Client: The target is the bacterial large ribosomal subunit protein uL24.

Target sequence: MSRMELGPSSAGLRKGDEVRVISGRDKGKTGRVLSIDPRTRRITVEHANIIKRHTRANPAKNIKGGVVERESPMAISNVMLVCPACAKHTRTGRKQMPDGTKVRVCRRCGTTLEK

Starting minibinder: SRRIRYEDRFMDRYKRIVLYIDENGRLPEGAVRRLYRFLDRLYSEGYFSEREYRMRRRDLEETVRDARANQ

The predicted pose of the binder on its target:
């Protein structure tokens, strides 16, 4: 039994961030975040966790069979943000800007991680 | 599943070790030893499956091995 103790979370990551896989079969790879599902705590990373999907032919729906390679979701905890300024994997922090908005920052070098 | 909370705790500590190595070029030997014990305990208490345990142990072993080779 588990209730979600916190609301949905992206763990400080957003679509378009560069991340490095630090655990699992794709450990060591880097890529852009294609999508994040905070409810399942899953992330899809470009060029990582590639699976081959077999699509059955269905002439009635004009679908040709074949093999397609697609990124498969992985646990968000398996990746870390790659800071665009220092080019190293890092943890994110938060900083309140003078206009009242909160932005992510790189805990390593302090640069702002917009959006 | 409650295992999300334990996975997060394990991964947080693992990430701290990865960052320590990157910053210092050395293993935090005590933290590594404690993380191995935590992993073994999580498995023995049923919080991690055998598959999760093997994956996490392999990742940790690889990280430690690489760090020692580069010191």
């Amino acid at each position: 039994m588990s209730r979600m103790e916190l609301g949905p979370s992206s763990a400080g990551l957003r679509k378009g961030d560069e991340v490095r896989v630090i655990s699992g079969r794709d450990k060591g790879k880097t890529g852009r975040v294609l999508s994040i599902d905070p409810r399942t705590r899953r992330i899809t990373v470009e060029h990582a966790n590639i699976i081959k999907r077999h699509t059955r032919a269905n002439p009635a729906k004009n679908i040709k069979g074949g093999v397609v390679e697609r990124e498969s979701p992985m646990a968000i905890s398996n990746v870390m943000l790659v800071c665009p300024a220092c080019a190293k994997h890092t943890r994110t922090g938060r900083k309140q800007m003078p206009d009242g908005t909160k932005v992510r920052v790189c805990r390593r070098c302090g640069t702002t991680l917009e959006k | 599943s409650r295992r999300i909370r334990y996975e997060d705790r394990f991964m947080d500590r693992y990430k701290r070790i990865v960052l320590y190595i990157d910053e210092n070029g050395r293993l935090p030997e005590g933290a590594v030893r404690r993380l191995y014990r935590f992993l073994d305990r999580l498995y023995s208490e049923g919080y991690f499956s055998e598959r999760e345990y093997r994956m996490r142990r392999r990742d940790l072993e690889e990280t430690v091995r690489d760090a020692r080779a580069n010191q």

Consultant: All structures and binding outcomes here are computational predictions, and none has been measured.

Client: What happens with the binder swaps E7T and D59G together?

Consultant: E7, in helix 1, only grazes target A75 and S77. D59, in helix 3, hydrogen-bonds with target S23, G24 and K27. The pair is predicted to bind more weakly than the start, which remains the incumbent, the best design so far. No reliable bound arrangement emerges. Glycine cannot make aspartate's side-chain bonds and tends to loosen helices, a plausible cause, though E7T may contribute.

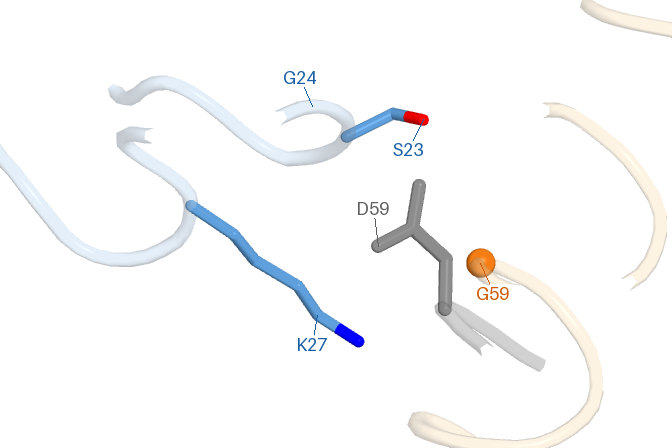
Binder swap D59G beside target S23, G24 and K27, with the old side chain gray, the new one orange and target residues blue. The close-ups each come from a single predicted structure, whose polar contacts are dashed; the text follows the consensus of the predictions, so the two can differ.

Client: And T63K?

Consultant: T63, in helix 3, hydrogen-bonds to target K27. The swap is predicted to be neutral, so it is not kept. The lysine finds no lasting partner, binder Y14 loses its hydrogen bonds, and binder V18 leaves target H89. Binder D59 gains a salt bridge to K27, which may offset those losses.

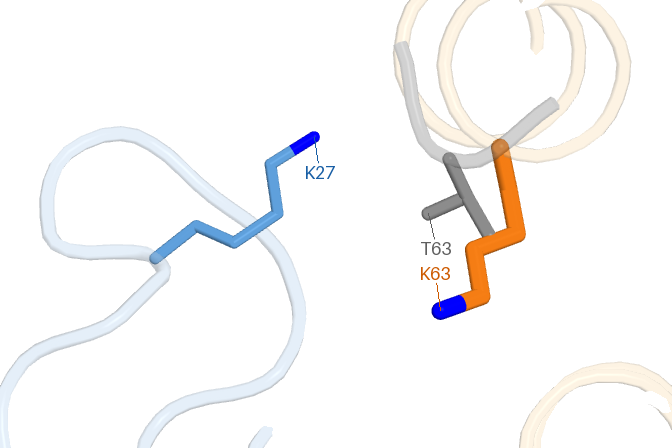
Binder swap T63K with target K27.

Client: How about M11T with L19Y?

Consultant: Both sit in helix 1, where M11 rests on target S77 and L19 lies against target M80, H89 and R91. This design is less likely to bind, by the model, and its placement is uncertain. Tyrosine may be too bulky for the leucine's spot, but its effect cannot be separated from the threonine's.

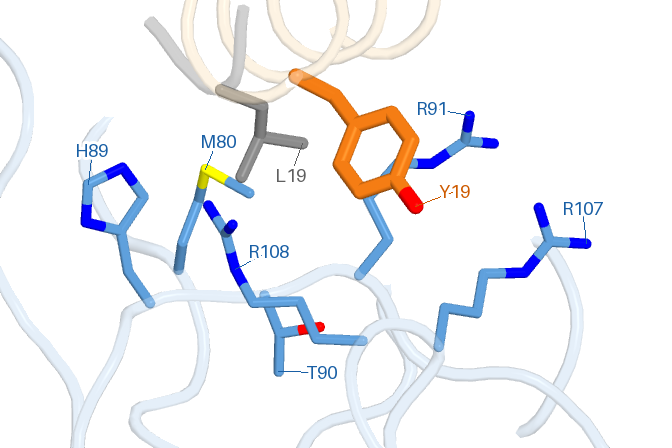
Binder swap L19Y near target M80, H89 and R91.

Client: What does R2E do?

Consultant: R2, at the beginning of helix 1, has no stable contact with the target. Predicted binding is essentially unchanged, and the incumbent stays. The glutamate finds no partner either, which probably explains why reversing the charge matters so little.

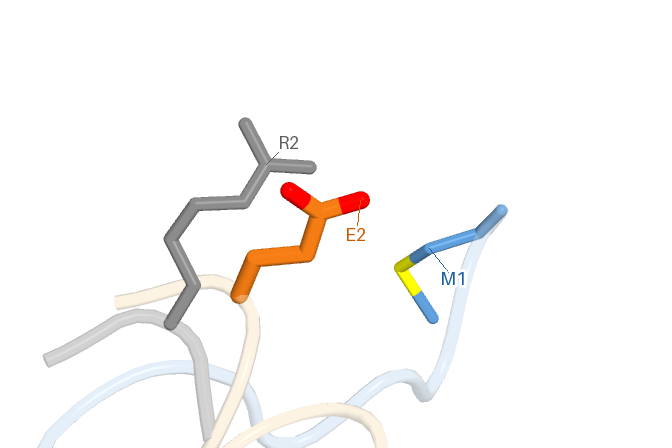
Binder swap R2E with target M1.

Client: What about I4D plus D22Y?

Consultant: In helix 1, I4 leans on target R41, and D22 forms a salt bridge with target R108. Together the swaps are expected to hurt badly, and the model offers no dependable complex. Tyrosine removes the charge facing R108, while aspartate removes a hydrophobic surface beside R41. Either could be responsible.

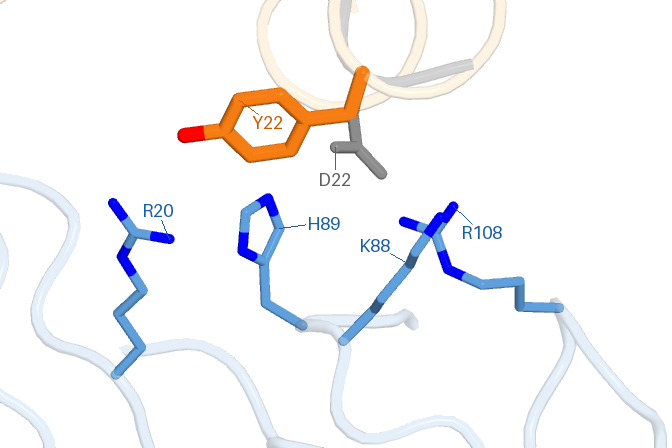
Binder swap D22Y, overlaid on the earlier design's pose, near target K88, H89 and R108.

Client: And R56N on its own?

Consultant: R56 reaches from helix 3 to hydrogen-bond with target S23 and N78. The swap is predicted to be deleterious, leaving no well-defined binding position. Asparagine can make hydrogen bonds too, but it is probably too short to reach the same partners.

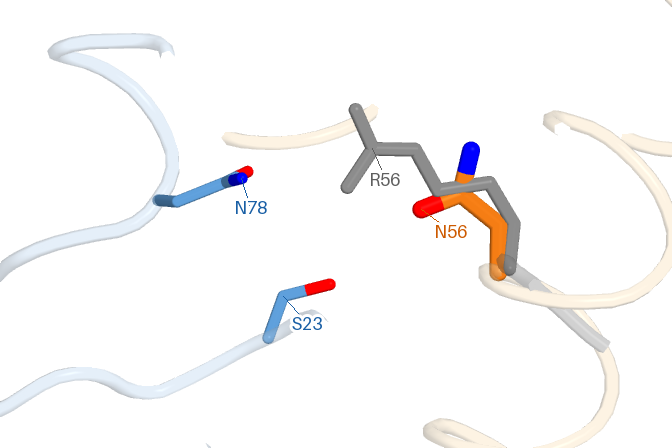
Binder swap R56N with target S23 and N78.

Client: How do L19F and D59A fare together?

Consultant: L19 touches target M80, H89 and R91, while D59 bonds to the target loop carrying S23, G24 and K27. Weaker binding is predicted, with no trustworthy view of the new contacts. An aromatic ring may fit poorly at 19, and alanine lacks the carboxylate at 59. The earlier designs changing these positions agree, but they were also double swaps.

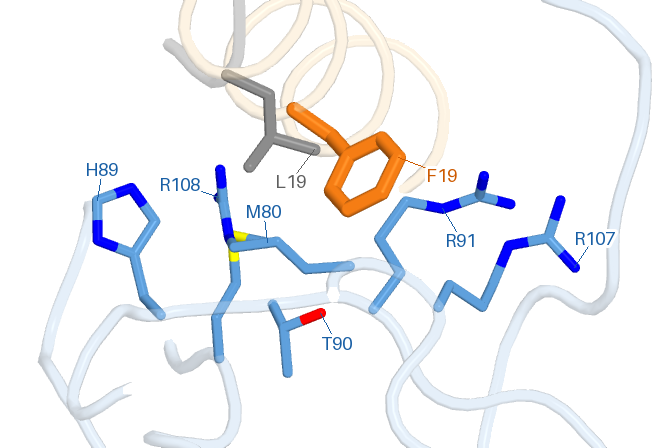
Binder swap L19F near target M80, H89 and R91.

Client: What about T63D?

Consultant: The threonine offers target K27 an uncharged hydrogen bond. With aspartate, the design is predicted to bind far more tightly and becomes the incumbent, so T63D carries forward. D63 forms a salt bridge with K27, as does binder D59. Farther off, binder E23 pairs with target R108, while binder V18 eases away from target H89. The likely reason for the gain is that a negative charge suits the lysine better than a hydroxyl does.

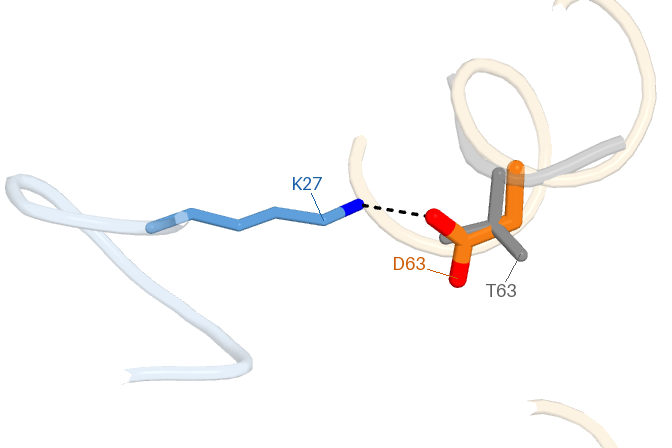
Binder swap T63D with target K27.

Client: What follows from R56S with E62Q?

Consultant: In helix 3, R56 bonds to target S23 and N78, and E62 has a salt bridge to target K27. By the model, this design is much less likely to bind than the incumbent. Neither new residue holds a steady contact, and the bridge from binder E23 to target R108 is among the losses elsewhere. Serine presumably lacks the reach and glutamine the charge, though their shares are unknown.

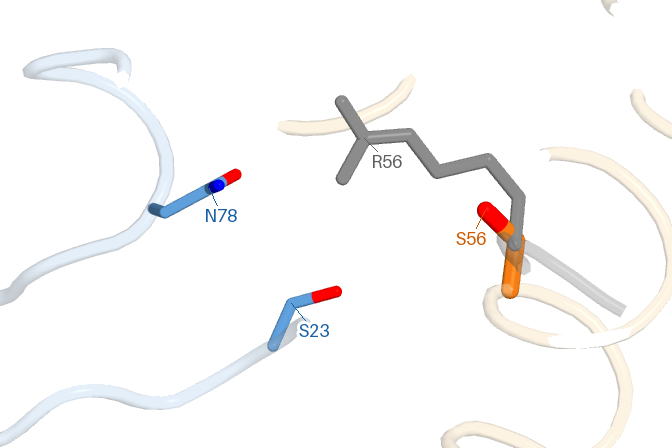
Binder swap R56S with target S23 and N78.

Client: And K15L?

Consultant: K15, in helix 1, lies against target I22, S77 and M80 and hydrogen-bonds to the target backbone at S77 and V79. Leucine is predicted to be strongly deleterious, and no convincing complex forms. It is hydrophobic like the lysine's stem but has no amino group for those backbone bonds, which is probably what is missed.

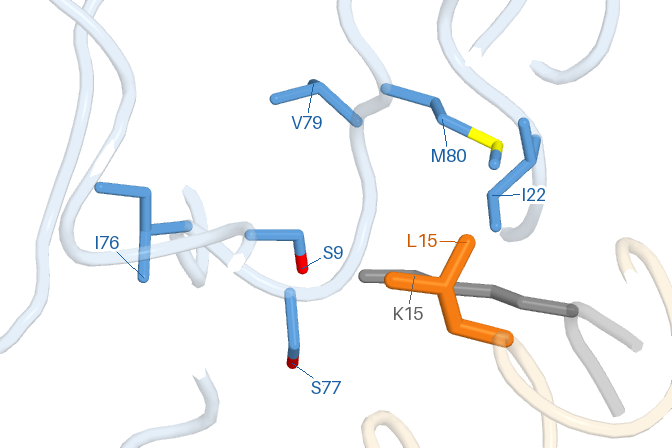
Binder swap K15L among target I22, S77, V79 and M80.

Client: What do Y14E and V18S do as a pair?

Consultant: In helix 1, Y14 covers target I22 and hydrogen-bonds to its backbone and to target K27. V18 just brushes target H89. The design is predicted to bind far more weakly, without a reliable placement. Both swaps strip hydrophobic surface from this face of the helix, a likely cause, though neither is tested alone.

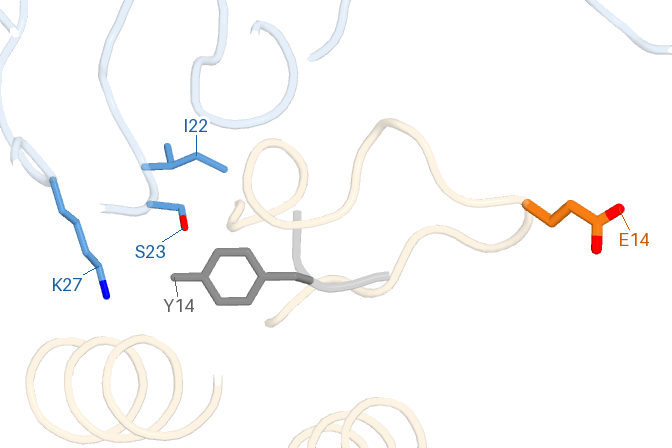
Binder swap Y14E, overlaid on the earlier design's pose, near target I22, S23 and K27.

Client: How does D8Q compare?

Consultant: D8, in helix 1, makes a salt bridge with target R41. The swap is expected neither to help nor to hurt, and D8 stays. Glutamine only skims R41, while binder E7 gains a hydrogen bond to target S77. Either the bridge contributes little or the new bond makes up for it.

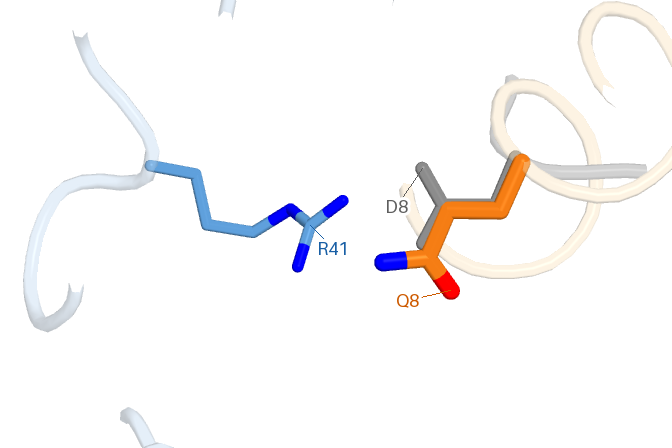
Binder swap D8Q with target R41.

Client: What about K15F?

Consultant: The lysine runs past target I22 and M80 to bond with the backbone of target S77 and V79. Phenylalanine makes binding much less likely, by the model, and leaves the binder's position unresolved. As with leucine, hydrophobic bulk seems no substitute for a slender chain ending in a charged hydrogen-bond donor.

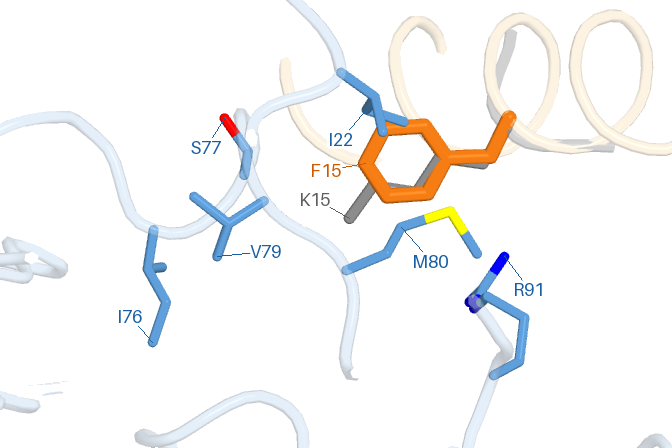
Binder swap K15F among target I22, S77, V79 and M80.

Client: And M11Y combined with D63W?

Consultant: M11 sits against target S77, and D63 pairs with target K27. These swaps are expected to hurt greatly, and the new contacts cannot be read with confidence. Tryptophan gives up the charge facing K27, which may be reason enough, though either large ring could also crowd the interface.

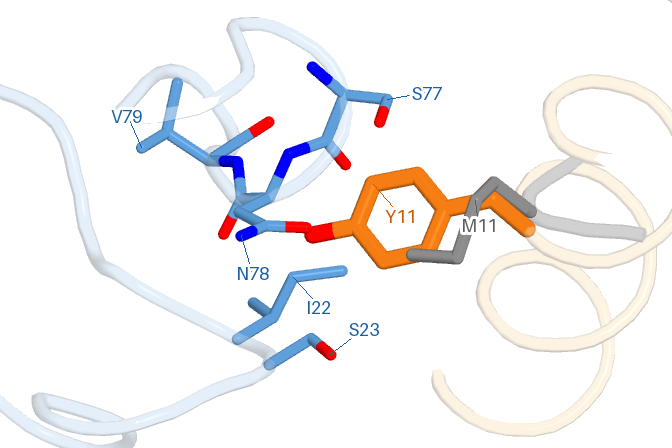
Binder swap M11Y, overlaid on the earlier design's pose, near target I22, S77 and N78.

Client: What happens with D63S alone?

Consultant: This replaces the aspartate salt-bridged to target K27. Much weaker binding is predicted. Serine still hydrogen-bonds to K27, but the bridges from binder D59 to K27 and from binder E23 to target R108 disappear. Serine thus resembles the original threonine, which suggests that charge is what counts at 63.

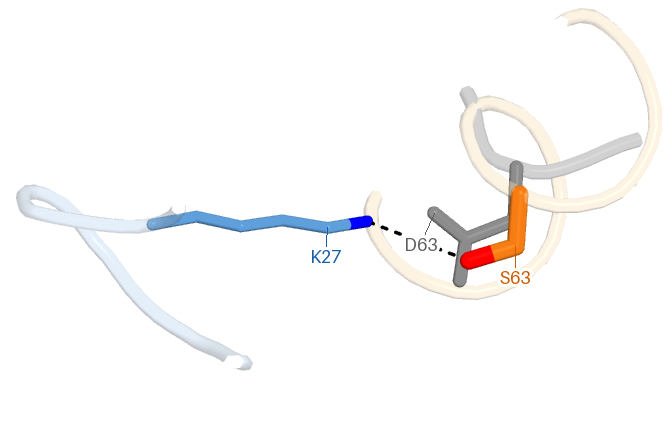
Binder swap D63S with target K27.

Client: How about V18I with E23D?

Consultant: In helix 1, V18 makes only glancing contact with target H89, and E23 pairs with target R108. The combination is predicted to be beneficial, and both swaps join T63D in a new incumbent. I18 nestles against target I22, M80 and H89, D23 keeps the R108 bridge, and binder D22 gains a hydrogen bond to H89. The links from binder D12 to target R91 and from binder Y14 to target K27 are lost. Isoleucine's extra carbon plausibly fills a hydrophobic gap, but neither swap can take sole credit.

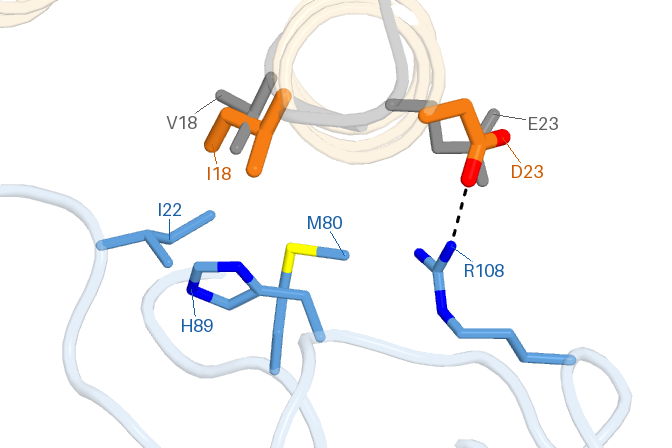
Binder swaps V18I and E23D with target I22, M80, H89 and R108.

Client: What does L19P do?

Consultant: In the incumbent, L19 contacts target M80, H89, T90 and R91. Proline is predicted to be highly deleterious. The binder shifts, P19 touches target R108 instead, and binder I18 loses M80. Proline lacks the backbone NH that a helix relies on, so it probably distorts helix 1 as well as removing leucine's packing.

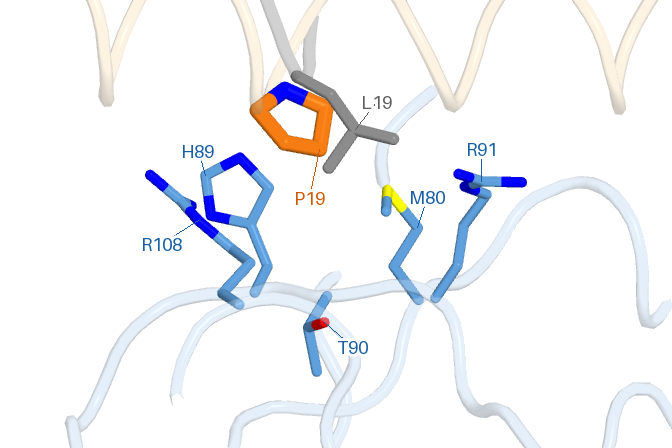
Binder swap L19P with target M80, H89, T90, R91 and R108.

Client: And M11T together with K15M?

Consultant: M11 rests on target S77. K15 lies along target I22, S77 and M80 and bonds to the S77 backbone. This design is far less likely to bind, by the model. T11 still touches S77 and M15 still touches I22 and M80, but the backbone bond is gone, as is the bond from binder R56 to target N78. Binder D12 regains its bridge to target R91. The missing amino group fits the other results at 15, although M11T may add to the cost.

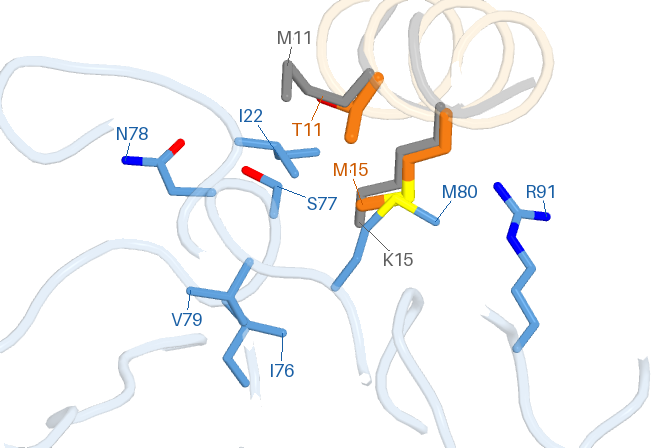
Binder swaps K15M and M11T among target I22, S77, N78 and M80.

Client: Which design comes out best overall?

Consultant: The one carrying V18I, E23D and T63D. It is predicted to bind far more tightly than the start, and its interface is modelled with confidence.

Final sequence: SRRIRYEDRFMDRYKRIILYIDDNGRLPEGAVRRLYRFLDRLYSEGYFSEREYRMRRRDLEEDVRDARANQ

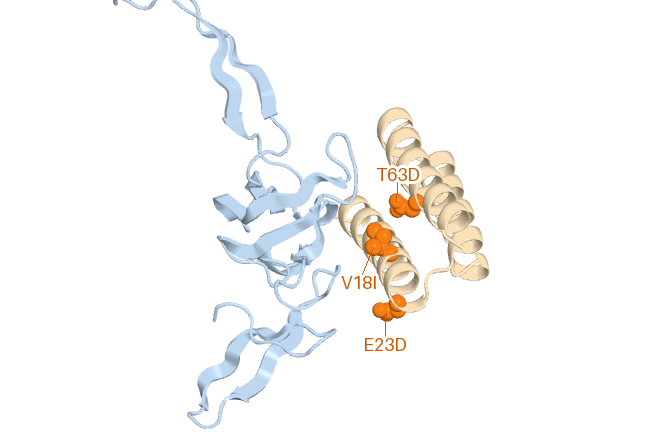
The whole final complex, with the target pale blue, the binder pale orange and the side chains that differ from the start as orange spheres.

Client: So what does this target want from a binder?

Consultant: The predictions favor hydrophobic packing over target I22, M80 and H89, with acidic residues facing the neighbouring positive charges. On binder helix 1, Y14, I18 and L19 supply the packing, M11 rests on target S77, and D22 and D23 meet target R108. Binder position 15 favors lysine, apparently because it both packs and bonds to the target backbone.

On binder helix 3, the predictions favor acids at 59, 62 and 63 around target K27, with the clearest evidence for D63. They also favor a long hydrogen-bond donor, arginine, at 56 to reach target S23 and N78.

Binder positions 2 and 8 tolerate the swaps tried. The changes to avoid, by the model, are hydrophobic replacements for K15, a shorter side chain at 56, an uncharged one at 63 and proline at 19. Aromatics at 19, trimming D59, and replacing Y14 or D22 also look unfavorable, though that evidence comes only from paired swaps.